Designing a nanobody against an anti-sigma factor antagonist

The target is the anti-sigma factor antagonist from Aquamicrobium aerolatum.

Target sequence: MSITFDKTDKALIVGLQGRLDSTNSAAVEKEIFEQLGSDHVVMDVSRLDYISSAGLRVVLVVAKKLQRDGGKFILSGMQPHIRDVFDISGFLSILTTADNRDAALGQL

Starting nanobody, numbered sequentially along the chain: QVQLVESGGGLVQPGGSLRLSCAASGFTGYAGAMGWFRQDPGKEREFVAALSLSDGSTAYADSVKGRFTISRDNAKNTLYLQMNNPKPEDTAVYYCARGFFDFDSFENGEEPYWGQGTQVTVSS

Backbone model:
């Protein structure tokens, strides 16, 4: 599991790579919250290969934080098997999504 | 747009009955739970009842077990709380909630979506 942060003039881009599960979700959440500010957030999951319910909770907690603060949160780049997890859980009805980073930035 | 709208609150006499409704709209998926919490001013929200969206199983707080019944109308996407034999200590703002995870997370109040609440007052 690795995480990247790329602060642009439009948004903070949070890149997730590998597996997001109960073994690392608390640490990932902490790192993301340490980097959050007043920016919009694009969470790029194009290199995410696995997500558990603990991982879904991290995504939801970050999205709720942005909603409370009046910022935008966009989830981008879901691979088909990751999208299926979000779809089954019902998260696609409550998240803004995009096909890739450029599309996400274009929505801001 | 997702939304939870409670209705049916009001004044009720001890030993009477009241039925709360929660209209849910815009949600997709069939995992997780829906349910009810309640809150007195200055206190934390307290779990009341939950219903699993996948299999219909239910859970209740001990304080309401045997008196309150949670149910759902799938055709209307509406959740109900039937409050029989209410007591003055049941006075609170009642909140509908939609959770996406397991019952343990739901009962702990870790759910992302809440309604705005409906007041129930049981006269003393």
């Amino acid at each position: 599991m690795s995480i990247t942060f790329d602060k642009t003039d439009k948004a903070l881009i949070v890149g997730l790579q590998g597996r997001l599960d109960s073994t690392n979700s608390a640490a990932v959440e902490k790192e993301i919250f340490e980097q959050l500010g007043s920016d919009h957030v694009v969470m790029d999951v194009s290199r995410l290969d696995y997500i558990s319910s603990a991982g879904l909770r991290v995504v939801l907690v970050v999205a709720k934080k942005l909603q409370r603060d009046g910022g935008k949160f966009i989830l981008s780049g879901m691979q088909p098997h990751i999208r299926d997890v979000f779809d089954i859980s019902g998260f696609l009805s409550i998240l803004t999504t995009a096909d890739n980073r450029d599309a996400a930035l274009g929505q801001l | 747009q997702v939304q939870l709208v409670e209705s049916g609150g009001g004044l009720v006499q001890p030993g009477g009955s009241l039925r709360l409704s929660c209209a849910a709209s815009g949600f997709t998926g069939y995992a997780g739970a829906m349910g009810w919490f309640r809150q007195d001013p200055g206190k934390e929200r307290e779990f009341v009842a939950a219903l699993s969206l996948s299999d219909g199983s239910t859970a209740y707080a001990d304080s309401v077990k045997g008196r309150f019944t949670i149910s759902r109308d799938n055709a209307k996407n509406t959740l109900y709380l039937q409050m029989n034999n209410p007591k003055p200590e049941d006075t609170a703002v009642y909140y509908c909630a939609r959770g996406f995870f397991d019952f343990d997370s739901f009962e702990n109040g870790e759910e992302p979506y809440w309604g705005q609440g409906t007041q129930v007052t049981v006269s003393s």

All structures and binding effects here are computed rather than measured, and the predictions may be mistaken.

1. What happens when G26A adds a methyl group to the binder's CDR1 loop? Predicted binding is weaker than for the starting design, which remains the current lead. Alanine allows fewer backbone shapes than glycine, but neither design has a reliably modelled position on the target, so no contact can be blamed.

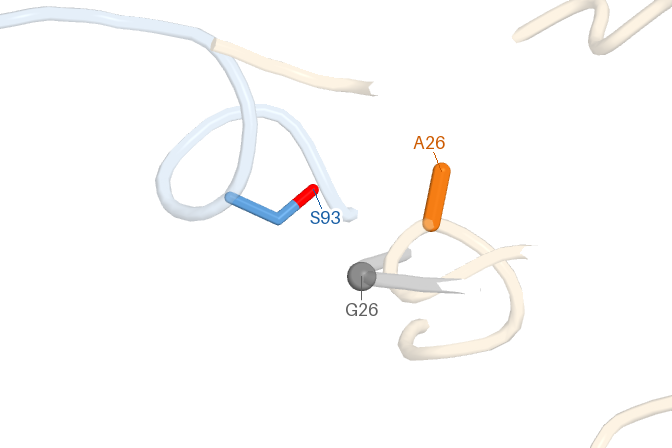
The G26A swap is shown near target S93, with the old side chain in gray, the new one in orange and target residues in blue. Throughout, dashed lines are the polar contacts of just the one model drawn; a bond that most other predictions lack is treated as absent in the text.

2. How does the starting design respond to E111L in CDR3? The swap is predicted to be damaging and is dropped. It exchanges a negative charge for a hydrophobic side chain, but without a dependable model of the complex, the surroundings of either residue are unknown.

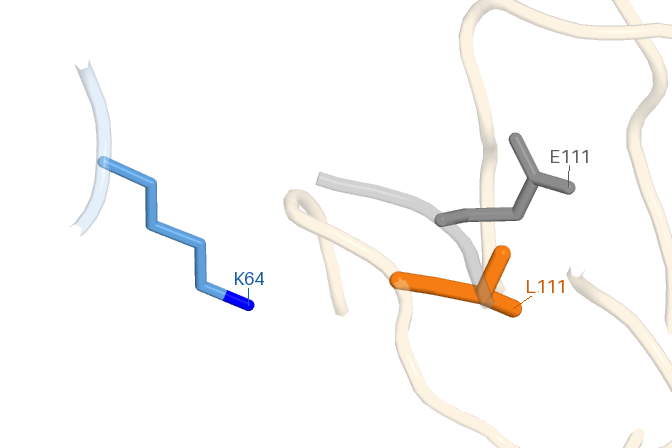
E111L is shown with target K64.

3. Does T28S, in CDR1, make a difference? It does: predicted binding is weaker, and threonine stays. Serine keeps the hydroxyl and gives up a methyl group. The binder's placement is uncertain with either residue, so contacts offer no explanation.

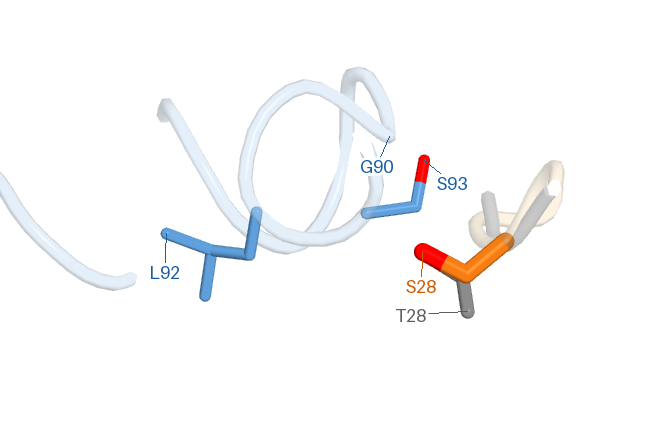
T28S is shown with target G90, L92 and S93.

4. What comes of exchanging one ring for another in CDR3, with F100H? This variant is predicted to be damaging and is set aside. Histidine is smaller and more polar than phenylalanine, so lost hydrophobic surface could matter, though that is a guess while neither design docks convincingly.

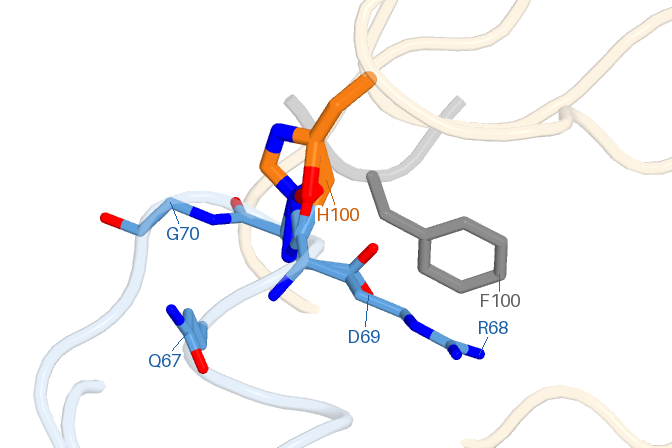
F100H is shown with target Q67, R68, D69 and G70, with the old binder laid onto the new pose.

5. How does a large aromatic side chain fare in CDR1, as G26W? Predicted binding is weaker, and the current lead is unchanged. Tryptophan offers plenty of surface to bury, yet the variant settles on the target no more reliably than the starting design does.

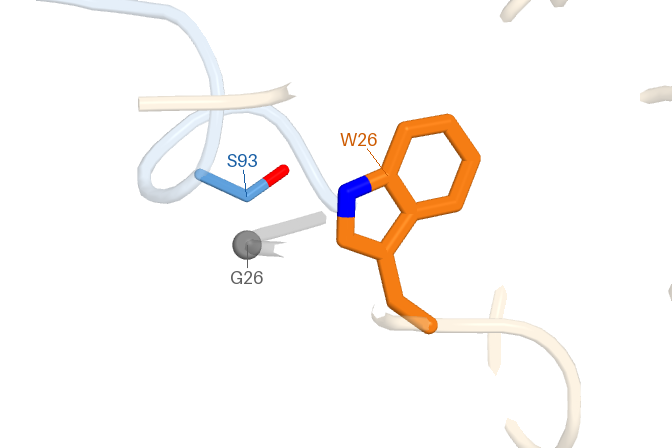
G26W is shown near target S93, with the old binder laid onto the new pose.

6. What if G26P stiffens the same position? The swap is predicted to be damaging and is discarded. Proline restricts the backbone and removes its amide hydrogen, which may not suit this loop, but there is no trustworthy interface against which to check that idea.

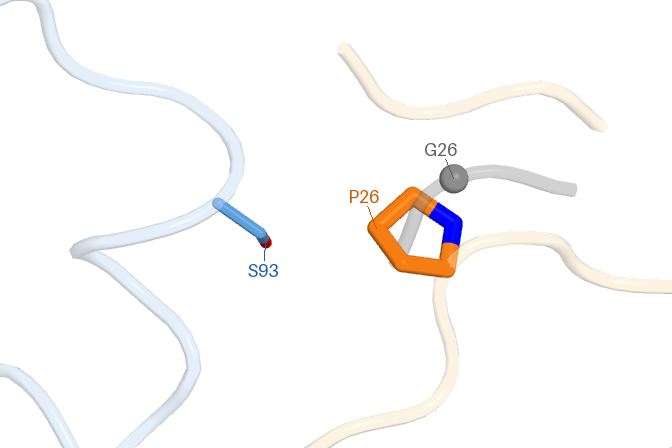
G26P is shown with target S93.

7. What does the polar swap G26N do? It gives weaker predicted binding, again without a settled placement, so glycine stays. Small, bulky, rigid and polar replacements have all fallen short, which suggests that the loop benefits from glycine's backbone freedom.

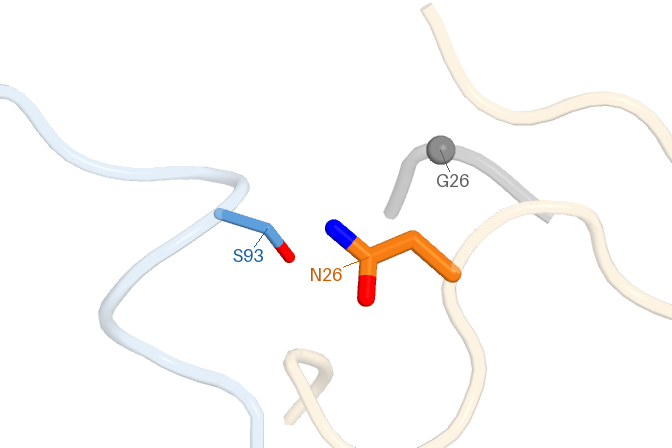
G26N is shown near target S93, with the old binder laid onto the new pose.

8. How do the CDR3 swaps F101L, P112E and Y113W fare together? The combination is predicted to be damaging and is not kept. It replaces a ring with a branched side chain, trades a proline for a charge and enlarges an aromatic residue. With the complex still poorly defined, the loss cannot be assigned to any one swap.

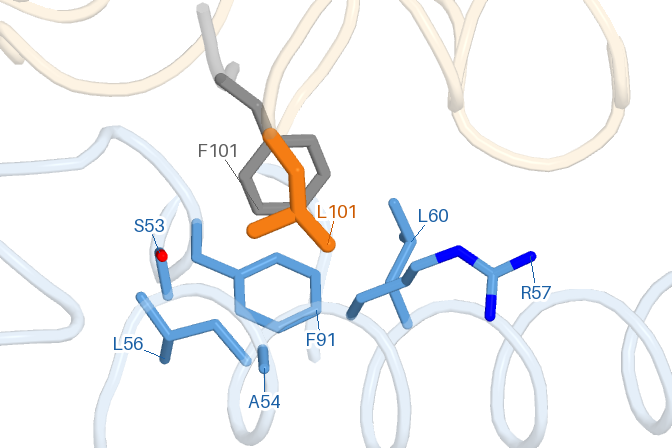
F101L is shown with target S53, A54, L56, R57, L60 and F91.

9. What follows from combining F27Y in CDR1 with F100K and Y113S in CDR3? Predicted binding is weaker, so the starting design is still the current lead. Each swap makes an aromatic position more polar, which might remove useful hydrophobic surface, but no reliable contacts are available to confirm it.

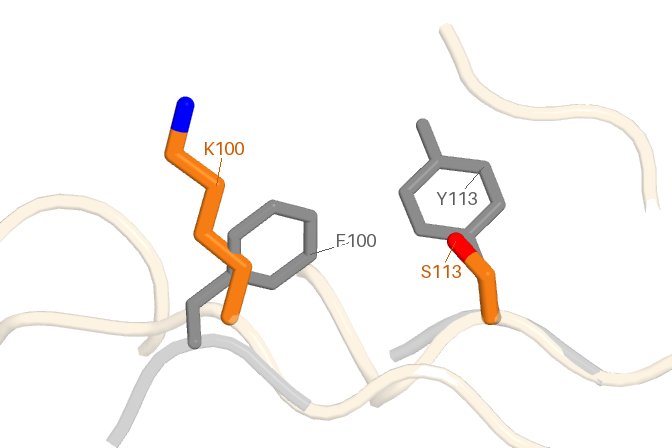
F100K and Y113S are shown with the old binder laid onto the new pose and no target residue close enough to draw.

10. What does F101L do on its own? It is predicted to be advantageous, and this variant becomes the current lead. The binder now takes up a well-defined position, with its CDR3 residue L101 against L56, R57 and F91 on the target's helices. Leucine plausibly fits this largely hydrophobic patch, which includes the carbon stem of the arginine, better than a broad, rigid ring does. Since variant 8 also carries F101L, its loss points to P112E, Y113W or their combination with the leucine.

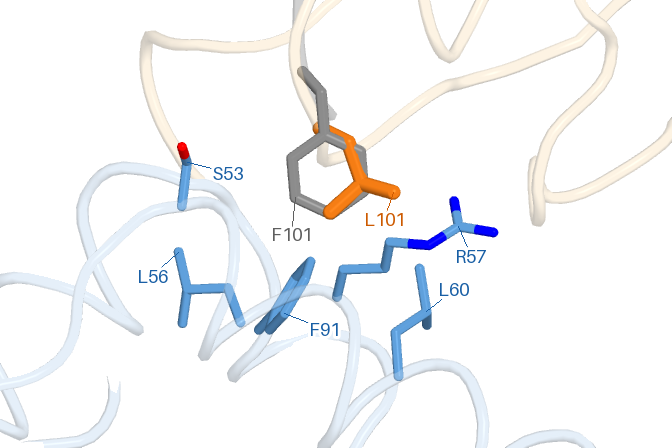
F101L is shown with target S53, L56, R57, L60 and F91.

11. With L101 in the binder, what is the effect of T28S, F100M and P112N? Predicted binding is stronger, and all three pass into the current lead. Binder P112 only grazes target K64, whereas N112 forms a backbone hydrogen bond with it. Binder M100 lies against target G90, F91 and I94, as the phenylalanine does before the swap. Binder S28 keeps a backbone hydrogen bond to target S93 and replaces threonine's packing there with a further hydrogen bond. Elsewhere, binder A31 comes to rest on target S89 but loses its backbone-to-backbone hydrogen bond with target I88, and binder V2 leaves target S93 and I94. The new hydrogen bonds may outweigh these losses, though no single swap can take the credit.

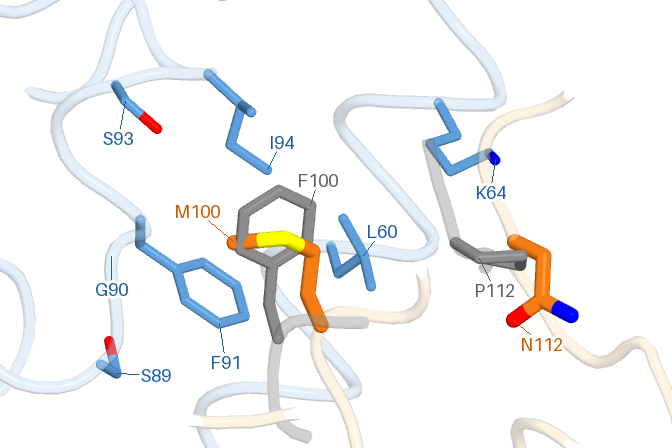
F100M and P112N are shown with target L60, K64, S89, G90, F91, S93 and I94.

12. How does E111L fare in this background? Here it is predicted to be advantageous, and it is carried forward. Binder E111 lies along target L60, V61 and K64, with a backbone hydrogen bond to the lysine. Leucine gives up that bond but keeps the packing and extends it to target R57. Binder L101 also regains contact with target F91, while binder E110 loses a salt bridge to target R57. Covering this hydrophobic helix face with leucine appears to be worth more than the lost polar interactions. The contrast with variant 2 suggests that the swap pays only once the loop is suitably placed.

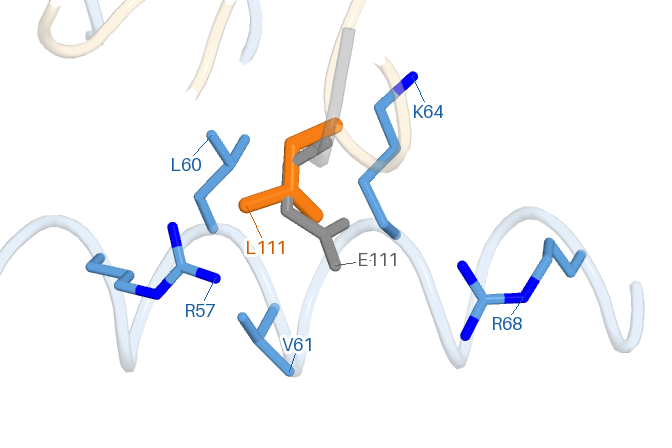
E111L is shown with target R57, L60, V61, K64 and R68.

13. What results from S28T and A31N in CDR1, together with S52L in CDR2? Stronger predicted binding makes this variant the current lead. The restored binder T28 keeps the backbone hydrogen bond to target S93 and leans against that residue in place of serine's extra hydrogen bond. Binder N31 only brushes target I88 and S89, where alanine sits more closely on S89. Neither residue at binder position 52 holds a lasting contact with the target. These modest changes do not clearly explain the gain or reveal which swap supplies it.

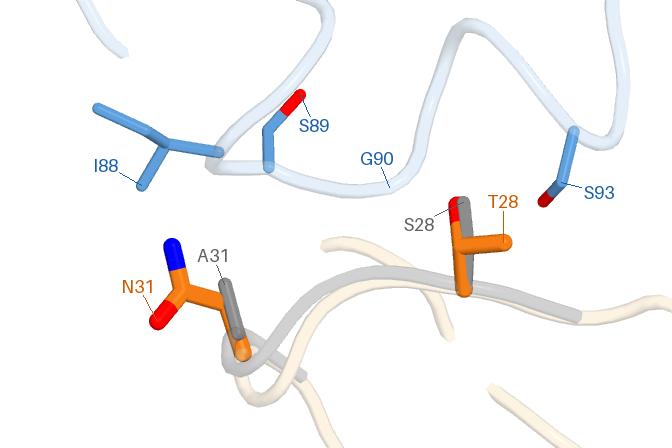
S28T and A31N are shown with target I88, S89, G90 and S93.

14. Does a larger side chain in CDR1, from N31Y, change anything? The swap is predicted to be tolerated, with binding about the same, and the current lead keeps asparagine. Tyrosine likewise just skims target I88 and S89. The position seems to lie at the rim of the interface, where an added ring finds little to bury itself against.

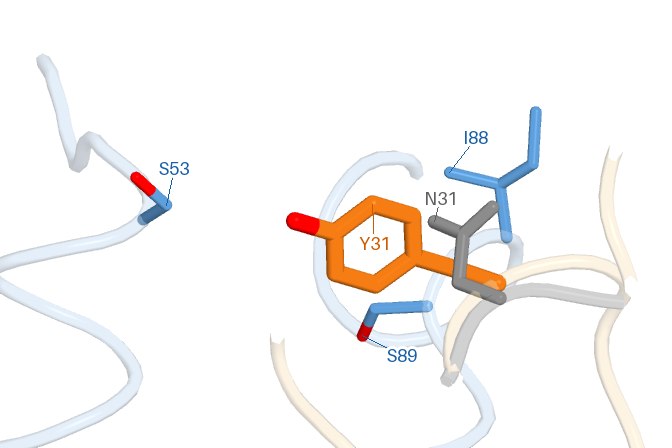
N31Y is shown with target S53, I88 and S89.

15. How does the current lead respond to F27Q, N31L and Y113T? Predicted binding is far weaker, and the variant is rejected. In the current lead, binder F27 rests on target I94, and binder Y113 on target K64 and I94. After the swaps, the binder can no longer be placed with confidence. Replacing those rings with smaller polar groups is a likelier cause than altering the peripheral binder N31, although the three swaps are not separated.

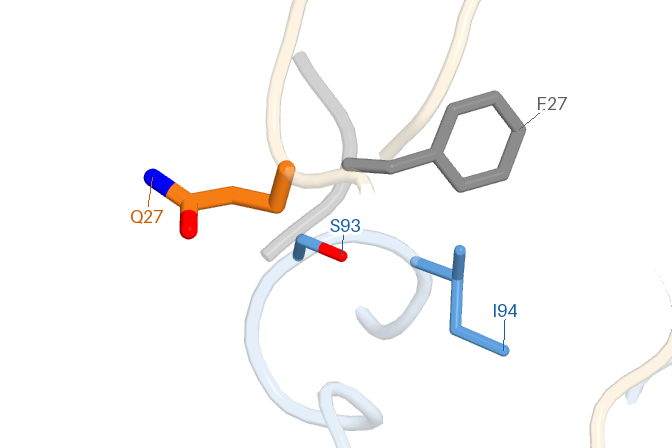
F27Q is shown with target S93 and I94, with the variant laid onto the earlier design's pose.

16. What about F27V and G29Y in CDR1, along with S105W in CDR3? The set is predicted to be severely damaging and is dropped. Before the swaps, binder F27 meets target I94, binder G29 lightly touches target I88, S89 and G90, and binder S105 hydrogen-bonds to target R57. Afterwards no dependable arrangement remains. Valine may be too short, tyrosine may crowd the surface, and tryptophan lacks serine's hydroxyl, so any of them could contribute.

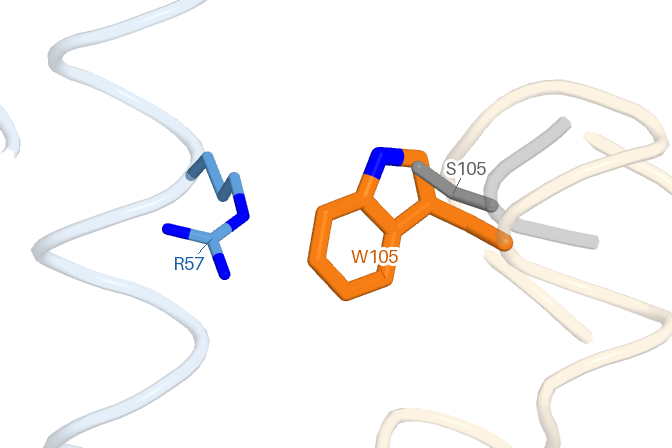
S105W is shown with target R57.

17. What does the single CDR3 swap Y113V do? It leaves predicted binding much weaker, so tyrosine stays. Binder Y113 spans target K64 and I94, whereas the valine variant has no reliable position on the target. The ring probably lies along the lysine's carbon chain while reaching the isoleucine, a distance that valine cannot cover despite being hydrophobic. This also makes Y113T a plausible contributor to the loss in variant 15.

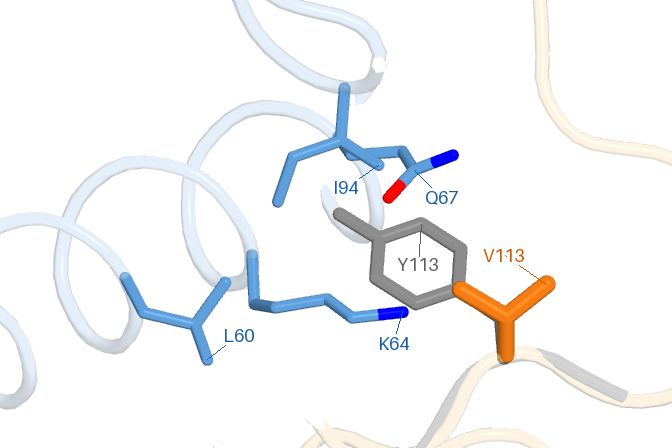
Y113V is shown with target L60, K64, Q67 and I94, with the variant laid onto the earlier design's pose.

18. What happens when CDR1 takes G26N, G29H and N31G together? The variant is predicted to be highly damaging, and the current lead stands. Binder N26 gains packing and a backbone hydrogen bond with target S93, which glycine scarcely reaches, and binder M100 picks up target L60. However, binder T28 loses its own packing and backbone hydrogen bond with target S93, and binder F27 leaves target I94. Binder H29 keeps none of glycine's faint contacts with target I88, S89 and G90, while binder G31 only grazes target S89. The loop seems to rearrange, gaining one foothold at the expense of better ones, though the responsible swap is not isolated.

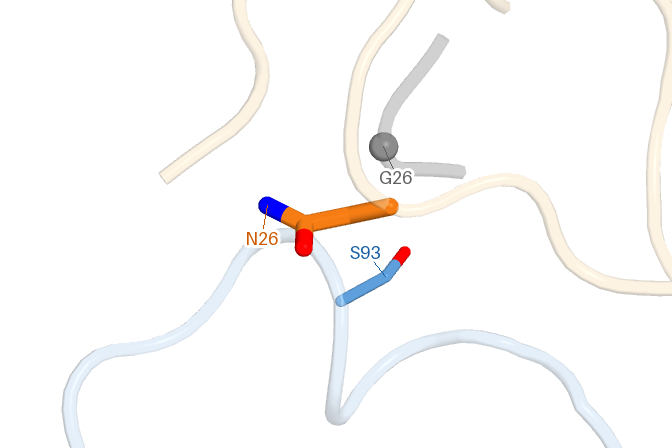
G26N is shown with target S93.

The best design overall is variant 13, with far stronger predicted binding than the start and a confidently modelled interface. It carries A31N, S52L, F100M, F101L, E111L and P112N, with binder position 28 back at threonine.

Final sequence: QVQLVESGGGLVQPGGSLRLSCAASGFTGYNGAMGWFRQDPGKEREFVAALLLSDGSTAYADSVKGRFTISRDNAKNTLYLQMNNPKPEDTAVYYCARGMLDFDSFENGELNYWGQGTQVTVSS

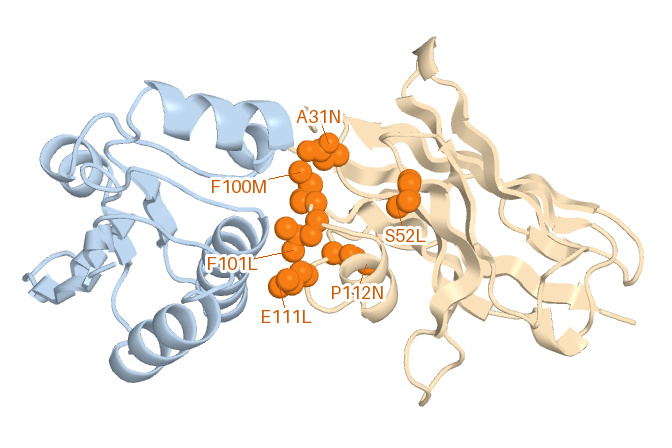
The whole final complex is shown with the target in pale blue, the binder in pale orange and the side chains that differ from the start as orange spheres.

For this target, the predictions favor a binder whose CDR3 covers the hydrophobic faces of the helices. Leucine is preferred to phenylalanine at binder position 101, where it meets target L56, R57, L60 and F91. Once the loop is seated, leucine is also preferred to glutamate at binder position 111, against target R57, L60, V61 and K64. Binder Y113 appears to need the reach of its ring to span target K64 and I94. These three preferences each rest on a single swap.

Other features are supported by modelled contacts and grouped swaps. Binder position 100 suits a hydrophobic residue such as methionine against target G90, F91 and I94, and binder V2 and F27 also gather around target I94. Polar links accompany this packing: backbone hydrogen bonds join binder T28 to target S93 and binder N112 to target K64, while binder S105 hydrogen-bonds to target R57. Binder position 31 accepts either asparagine or tyrosine, and position 52 has no evident role at the interface.

The predictions argue against shrinking binder Y113 or replacing G26. Less certainly, they also disfavor removing the binder's ring at position 27, putting polar or charged residues at 100, and adding bulk at 29 or 105.